Shaping a nanobody against an FHA domain

A glutamate on one strand of the target, an FHA domain protein from Butyrivibrio crossotus, meets two arginines and a tyrosine from the starting nanobody. Beside it lies a patch of tyrosines and aliphatic side chains. Every structure and outcome here is computed, and none comes from a binding measurement.

Target: MDSESLNKRGYIEGIRGVYAGYIIELEQGEQLIIGSSGSEANLVIRSDNVSSMHCVITCNGIVGSYIVTDFSKEGTYLSDGTRLSYGNPAIVPANTIVYIGDIENAFKVR

Starting nanobody: DVQLQASGGGSVQAGGSLRLSCVASQNIFLRSTVGWYRQVPGSQRERVALILVEYIRYAGSVEGRFTISRDNAKNSIYLQMNNLKPEDSAVYYCRALPRTAYWGQGTQVTVSS

Residues are numbered sequentially along each chain, not by an antibody scheme. Each round makes swaps in the nanobody and is compared with the working design, the best so far.

What happens with T33S, where the CDR1 threonine hydrogen-bonds to the backbone of target I23? The variant ranks lower. Serine keeps the bond, but the nanobody's P98 loses its contact with I23, so the missing methyl group may affect how the neighboring loops sit in this design.

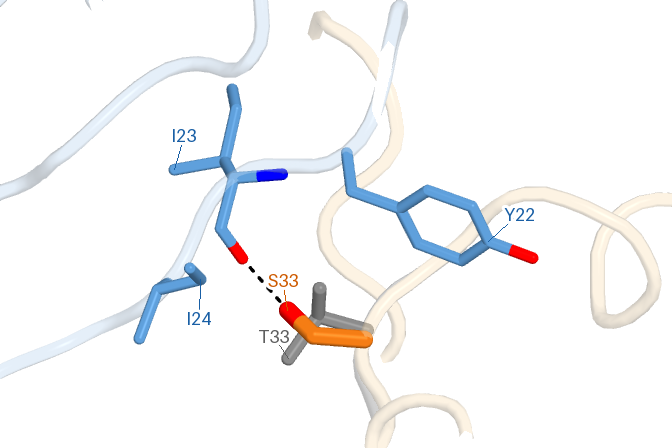
T33S beside target Y22, I23 and I24, with the old side chain gray, the new one orange and target residues blue. Dashes in these pictures mark polar contacts in a single prediction; some don't hold up in repeat predictions, and the text doesn't count them.

How does S32K+R57Q fare? S32 grazes target Y22, while R57 in CDR2 lies against target E30 and forms a salt bridge with it. Computed binding goes down sharply, and no reliable pose emerges. Glutamine cannot supply the charge pairing, though the long lysine could also be responsible.

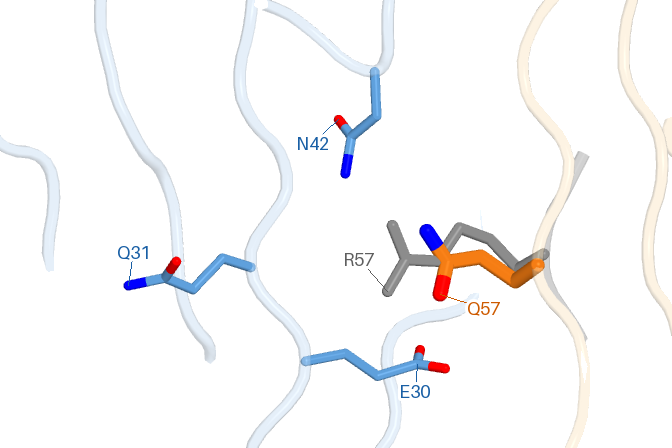
R57Q near target E30, Q31 and N42.

What does E54S do, given the salt bridge between this CDR2 glutamate and target R46? It is expected to be a weaker binder. Serine finds no lasting partner, and a new hydrogen bond from the nanobody's Y55 to target E30 apparently does not make up for the lost charge pair.

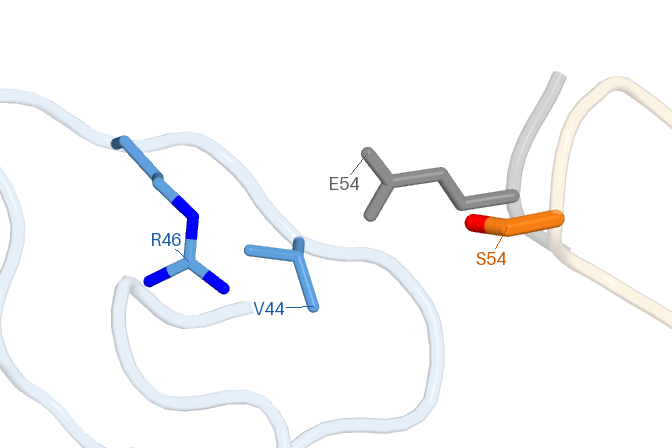
E54S with target V44 and R46.

What about R31D, reversing the charge of a CDR1 residue that rests on target Y22? The swap is predicted to be tolerated, ranking about level, and is not kept. Aspartate hydrogen-bonds to Y22, while the nanobody's P98 loses contact with target I23. Positive charge seems unnecessary here.

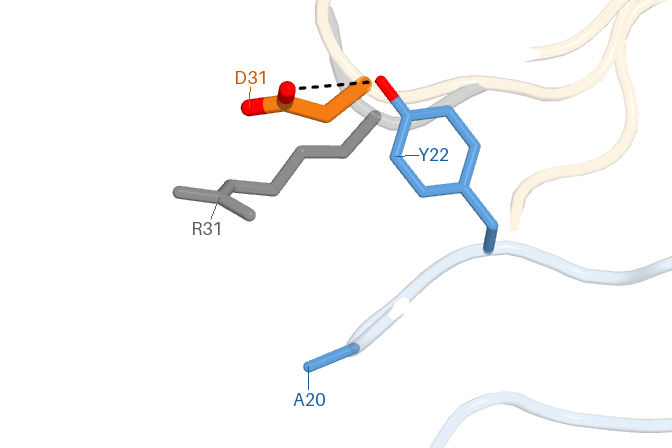
R31D with target A20 and Y22.

Where does L52S+R57A lead? L52 in CDR2 nestles against target Y19, Y22 and I24, and R57 pairs with target E30. The design scores far below the working design and has no dependable pose. Hydrophobic contact and a salt bridge are given up together, so their costs cannot be separated.

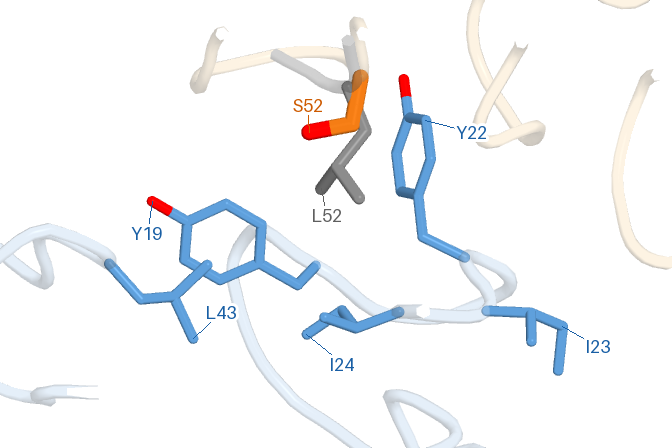
L52S overlaid on the earlier pose, with target Y19, Y22 and I24.

What comes of T33L+Y55I? T33 bonds to the target's I23 backbone, and Y55 in CDR2 lies across target I24, L32, N42 and L43. The pair is predicted to be severely damaging, leaving the placement uncertain. Leucine has no hydroxyl for hydrogen bonding, and isoleucine lacks the ring's reach; either could matter.

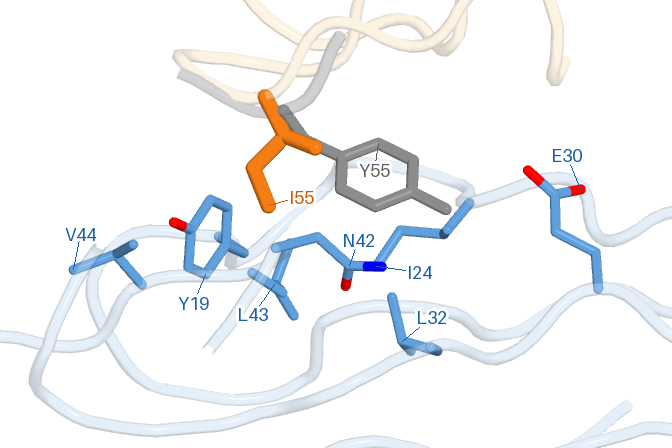
Y55I overlaid on the earlier pose, with target I24, L32, N42 and L43.

How does V53W+R57D compare, when V53 in CDR2 touches target Y19 and Y22 and R57 pairs with target E30? It ranks far lower, without a trustworthy pose. Aspartate would face a like charge, and tryptophan may be too bulky. Every variant that replaces R57 also carries another swap, so the arginine's importance remains an inference.

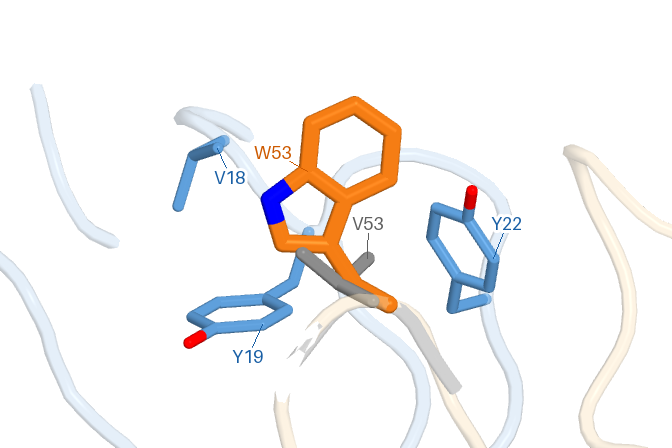
V53W overlaid on the earlier pose, with target V18, Y19 and Y22.

And L52I+V53A, at neighbors that both contact target Y19 and Y22, with L52 also reaching I24? Computed binding falls steeply, and the pose becomes uncertain. Both new residues are hydrophobic, so that property alone is not enough. Alanine may cover too little of the tyrosines, or isoleucine may fit poorly.

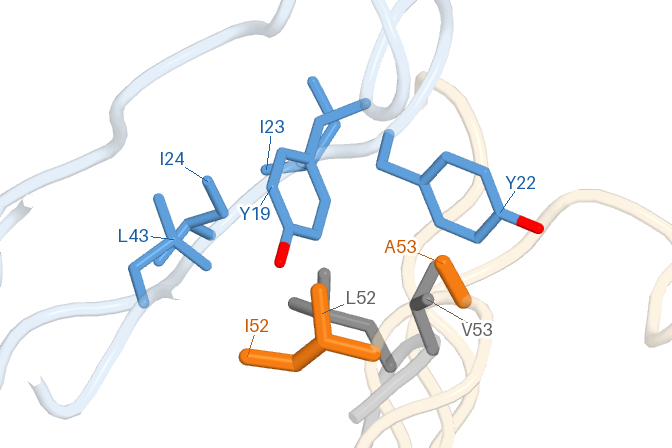
L52I+V53A with target Y19, Y22 and I24.

What follows from L52V+P98G? L52 sits against target Y19, Y22 and I24, and P98 in CDR3 rests on target I23. The variant ranks higher and becomes the working design. Valine keeps leucine's partners, while glycine only brushes I23. The nanobody's Y55 gains a hydrogen bond to target E30, but L50 eases off target E25 and R57 no longer lies closely against E30. A smaller side chain or a more flexible loop may let the nanobody settle differently; neither swap is tested alone.

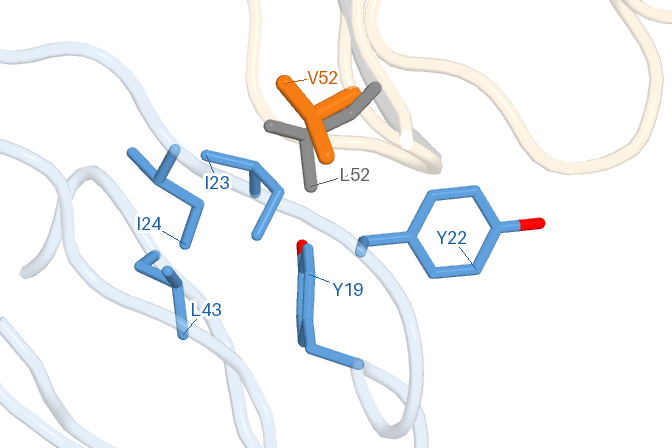
L52V with target Y19, Y22 and I24.

What does V53L bring to the position touching target Y19 and Y22? It is predicted to be advantageous and is carried forward. Leucine retains both tyrosines and also reaches target V18. Its extra length probably covers more of this hydrophobic patch, and here the gain belongs to a single swap.

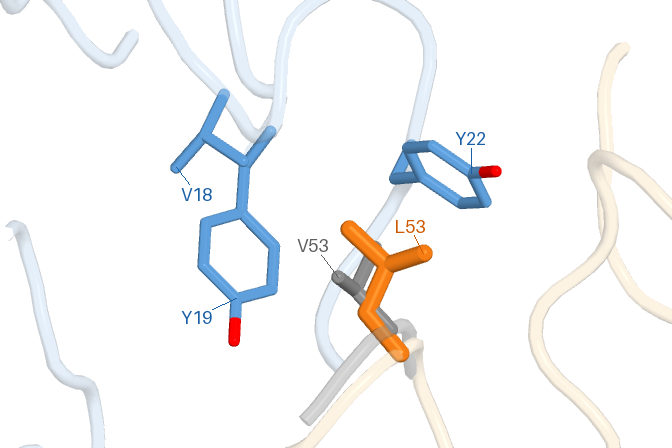
V53L with target V18, Y19 and Y22.

How does T33F+R95E turn out? T33 bonds to the target's I23 backbone, and R95 in CDR3 forms a salt bridge with target E25. The design is expected to be a much weaker binder, and no convincing pose is found. Phenylalanine may crowd the strand, while the new glutamate would likely repel E25.

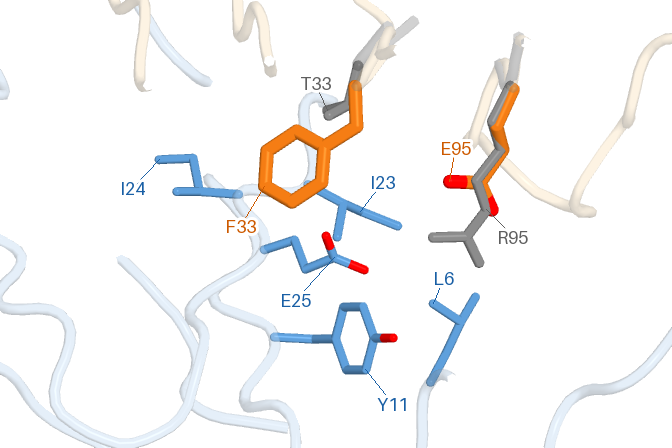
T33F+R95E overlaid on the earlier pose, with target I23, I24 and E25.

What is the effect of L30S+R31T in CDR1? L30 hydrogen-bonds through its backbone to target Y22, and R31 now bonds to the backbone of target A20. The pair scores above the working design and replaces it. S30 preserves the backbone bond, while T31 makes only glancing contact with Y22. The contacts do not explain the gain.

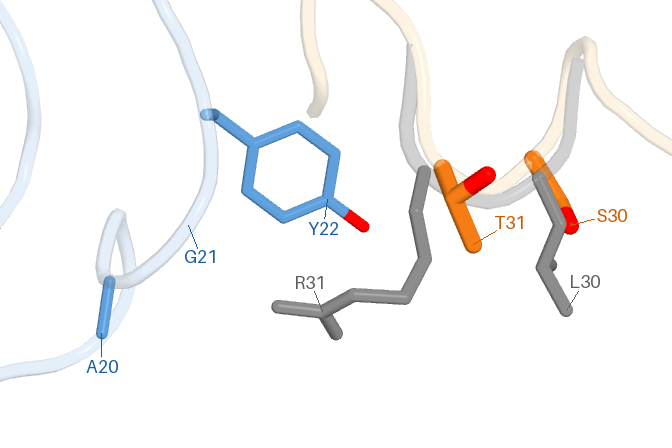
L30S+R31T with target A20, G21 and Y22.

What happens with T33S+R99S, where T33 bonds to the target's I23 backbone and R99 in CDR3 has no consistent target partner? Computed binding goes up, and both swaps are kept. S33 holds the bond, S99 remains unengaged, and the nanobody's V52 regains a contact with target I24 that had lapsed. T33S alone ranked lower in the starting design, so the difference may come from R99S or from the swaps adopted since.

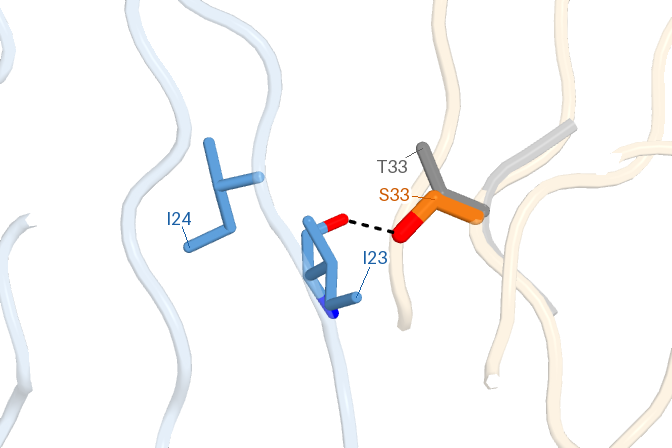
T33S with target I23 and I24.

Where does L53Y+R95Q land? L53 covers target V18, Y19 and Y22, and R95 pairs with target E25. It ranks lower. Tyrosine keeps leucine's partners and the nanobody's Y55 picks up a hydrogen bond to target E30, but glutamine has no stable contact. The missing salt bridge is the likelier cause, though the larger ring may contribute.

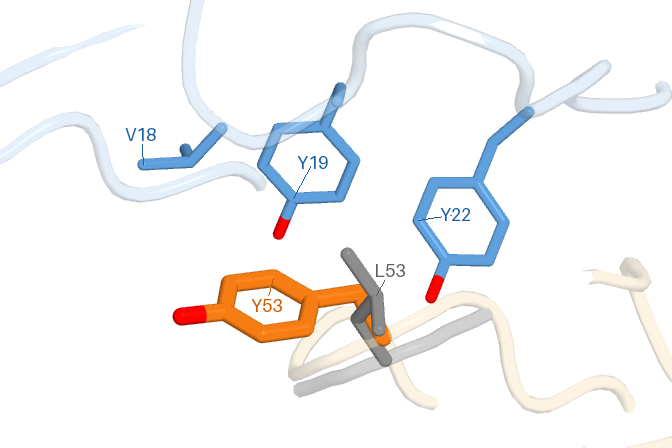
L53Y with target V18, Y19 and Y22.

What about Y55Q+L97D? Y55 spans target Y19, I24, L32, N42 and L43, while L97 in CDR3 leans on target Y11 and I23. The combination is predicted to be heavily damaging, with no settled pose. Both swaps put polar groups against largely hydrophobic surfaces, where shedding water would probably be costly.

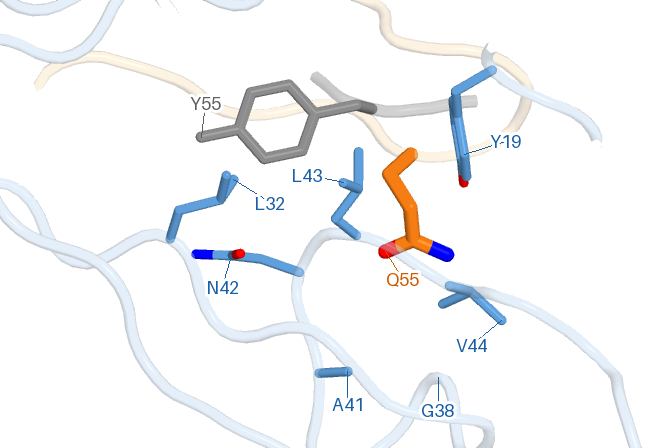
Y55Q with target Y19, L32, N42 and L43.

How does V52R+E54Y do, with V52 against target Y19, Y22 and I24 and E54 paired with target R46? It scores far below the working design and cannot be placed reliably. Arginine brings a long, charged chain to a hydrophobic spot, and tyrosine removes a salt bridge whose loss already appeared costly with E54S.

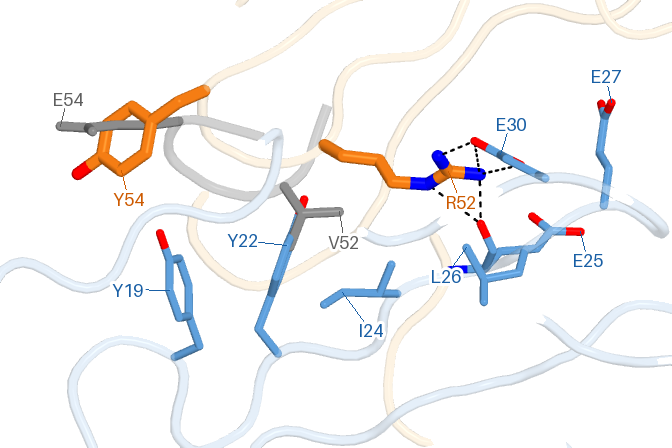
V52R+E54Y with target Y19, Y22, I24 and E25.

What results from S30G+L50I, given that S30 bonds to target Y22 through its backbone and L50 in CDR2 only skims target E25? Computed binding is essentially unchanged, and the working design stays. Glycine makes the same bond, which needs no side chain, and isoleucine remains at the fringe of E25.

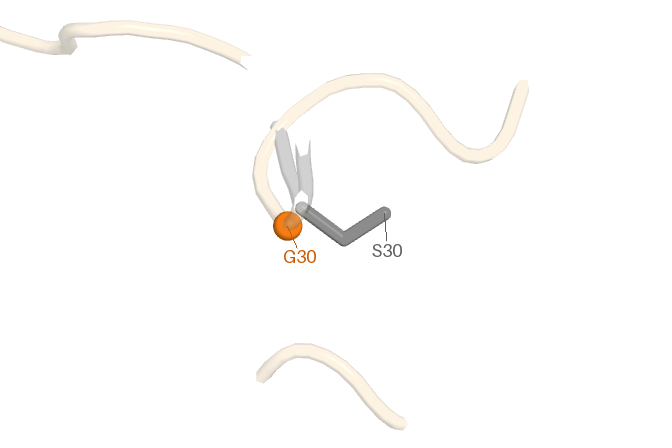
S30G, with no target residue close enough to be drawn.

What does S33G do to the serine that bonds to the target's I23 backbone? The variant is expected to be a weaker binder. The bond disappears, glycine only grazes target Y22, and the nanobody's L97 loses contact with target Y11. Since threonine and serine both make this bond, their hydroxyl is the likely anchor.

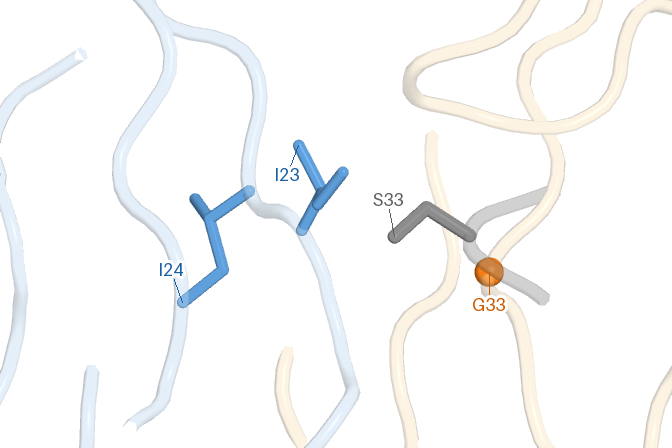
S33G with target I23 and I24.

The best design overall carries L30S+R31T+T33S+L52V+V53L+P98G+R99S. It ranks far higher than the start, and its interface is predicted with confidence.

Final nanobody: DVQLQASGGGSVQAGGSLRLSCVASQNIFSTSSVGWYRQVPGSQRERVALIVLEYIRYAGSVEGRFTISRDNAKNSIYLQMNNLKPEDSAVYYCRALGSTAYWGQGTQVTVSS

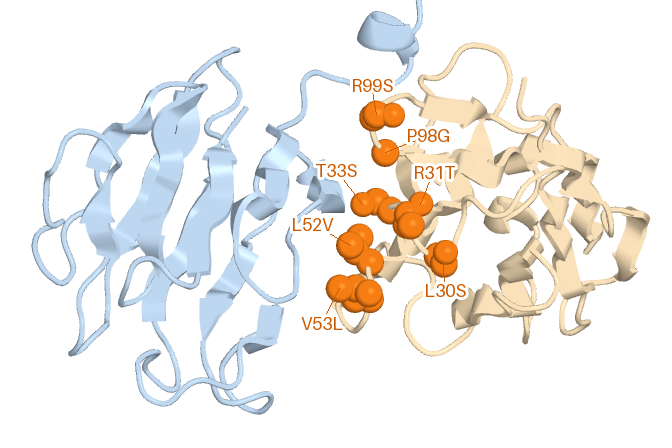
The whole final complex, with the target pale blue, the nanobody pale orange and side chains that differ from the start as orange spheres.

The predictions favor a binder that combines hydrophobic coverage with matched charges. On the nanobody, valine at 52 and leucine at 53 cover the patch formed by target V18, Y19, Y22 and I24. The broad ring of Y55 extends that coverage to target L32, N42 and L43, and L97 supplies a hydrophobic partner for target Y11 and I23. Position 33 suits a small hydroxyl side chain that can bond to the target's I23 backbone.

Around this core, the favored design keeps R95 opposite target E25, R57 opposite target E30 and E54 opposite target R46. Framework residues also contribute, though no swap tests them: R47 pairs with target E25, E27 and E30, Y37 bonds to E25, and both Y37 and W103 touch target L6. Nanobody positions 30 and 31 appear more permissive.

The predictions argue against removing or reversing those paired charges, putting polar residues on the hydrophobic patches, and giving position 33 either a bulky side chain or none. Most of these warnings rest on paired swaps; the clearest single-swap evidence supports leucine at 53, glutamate at 54 and a hydroxyl at 33.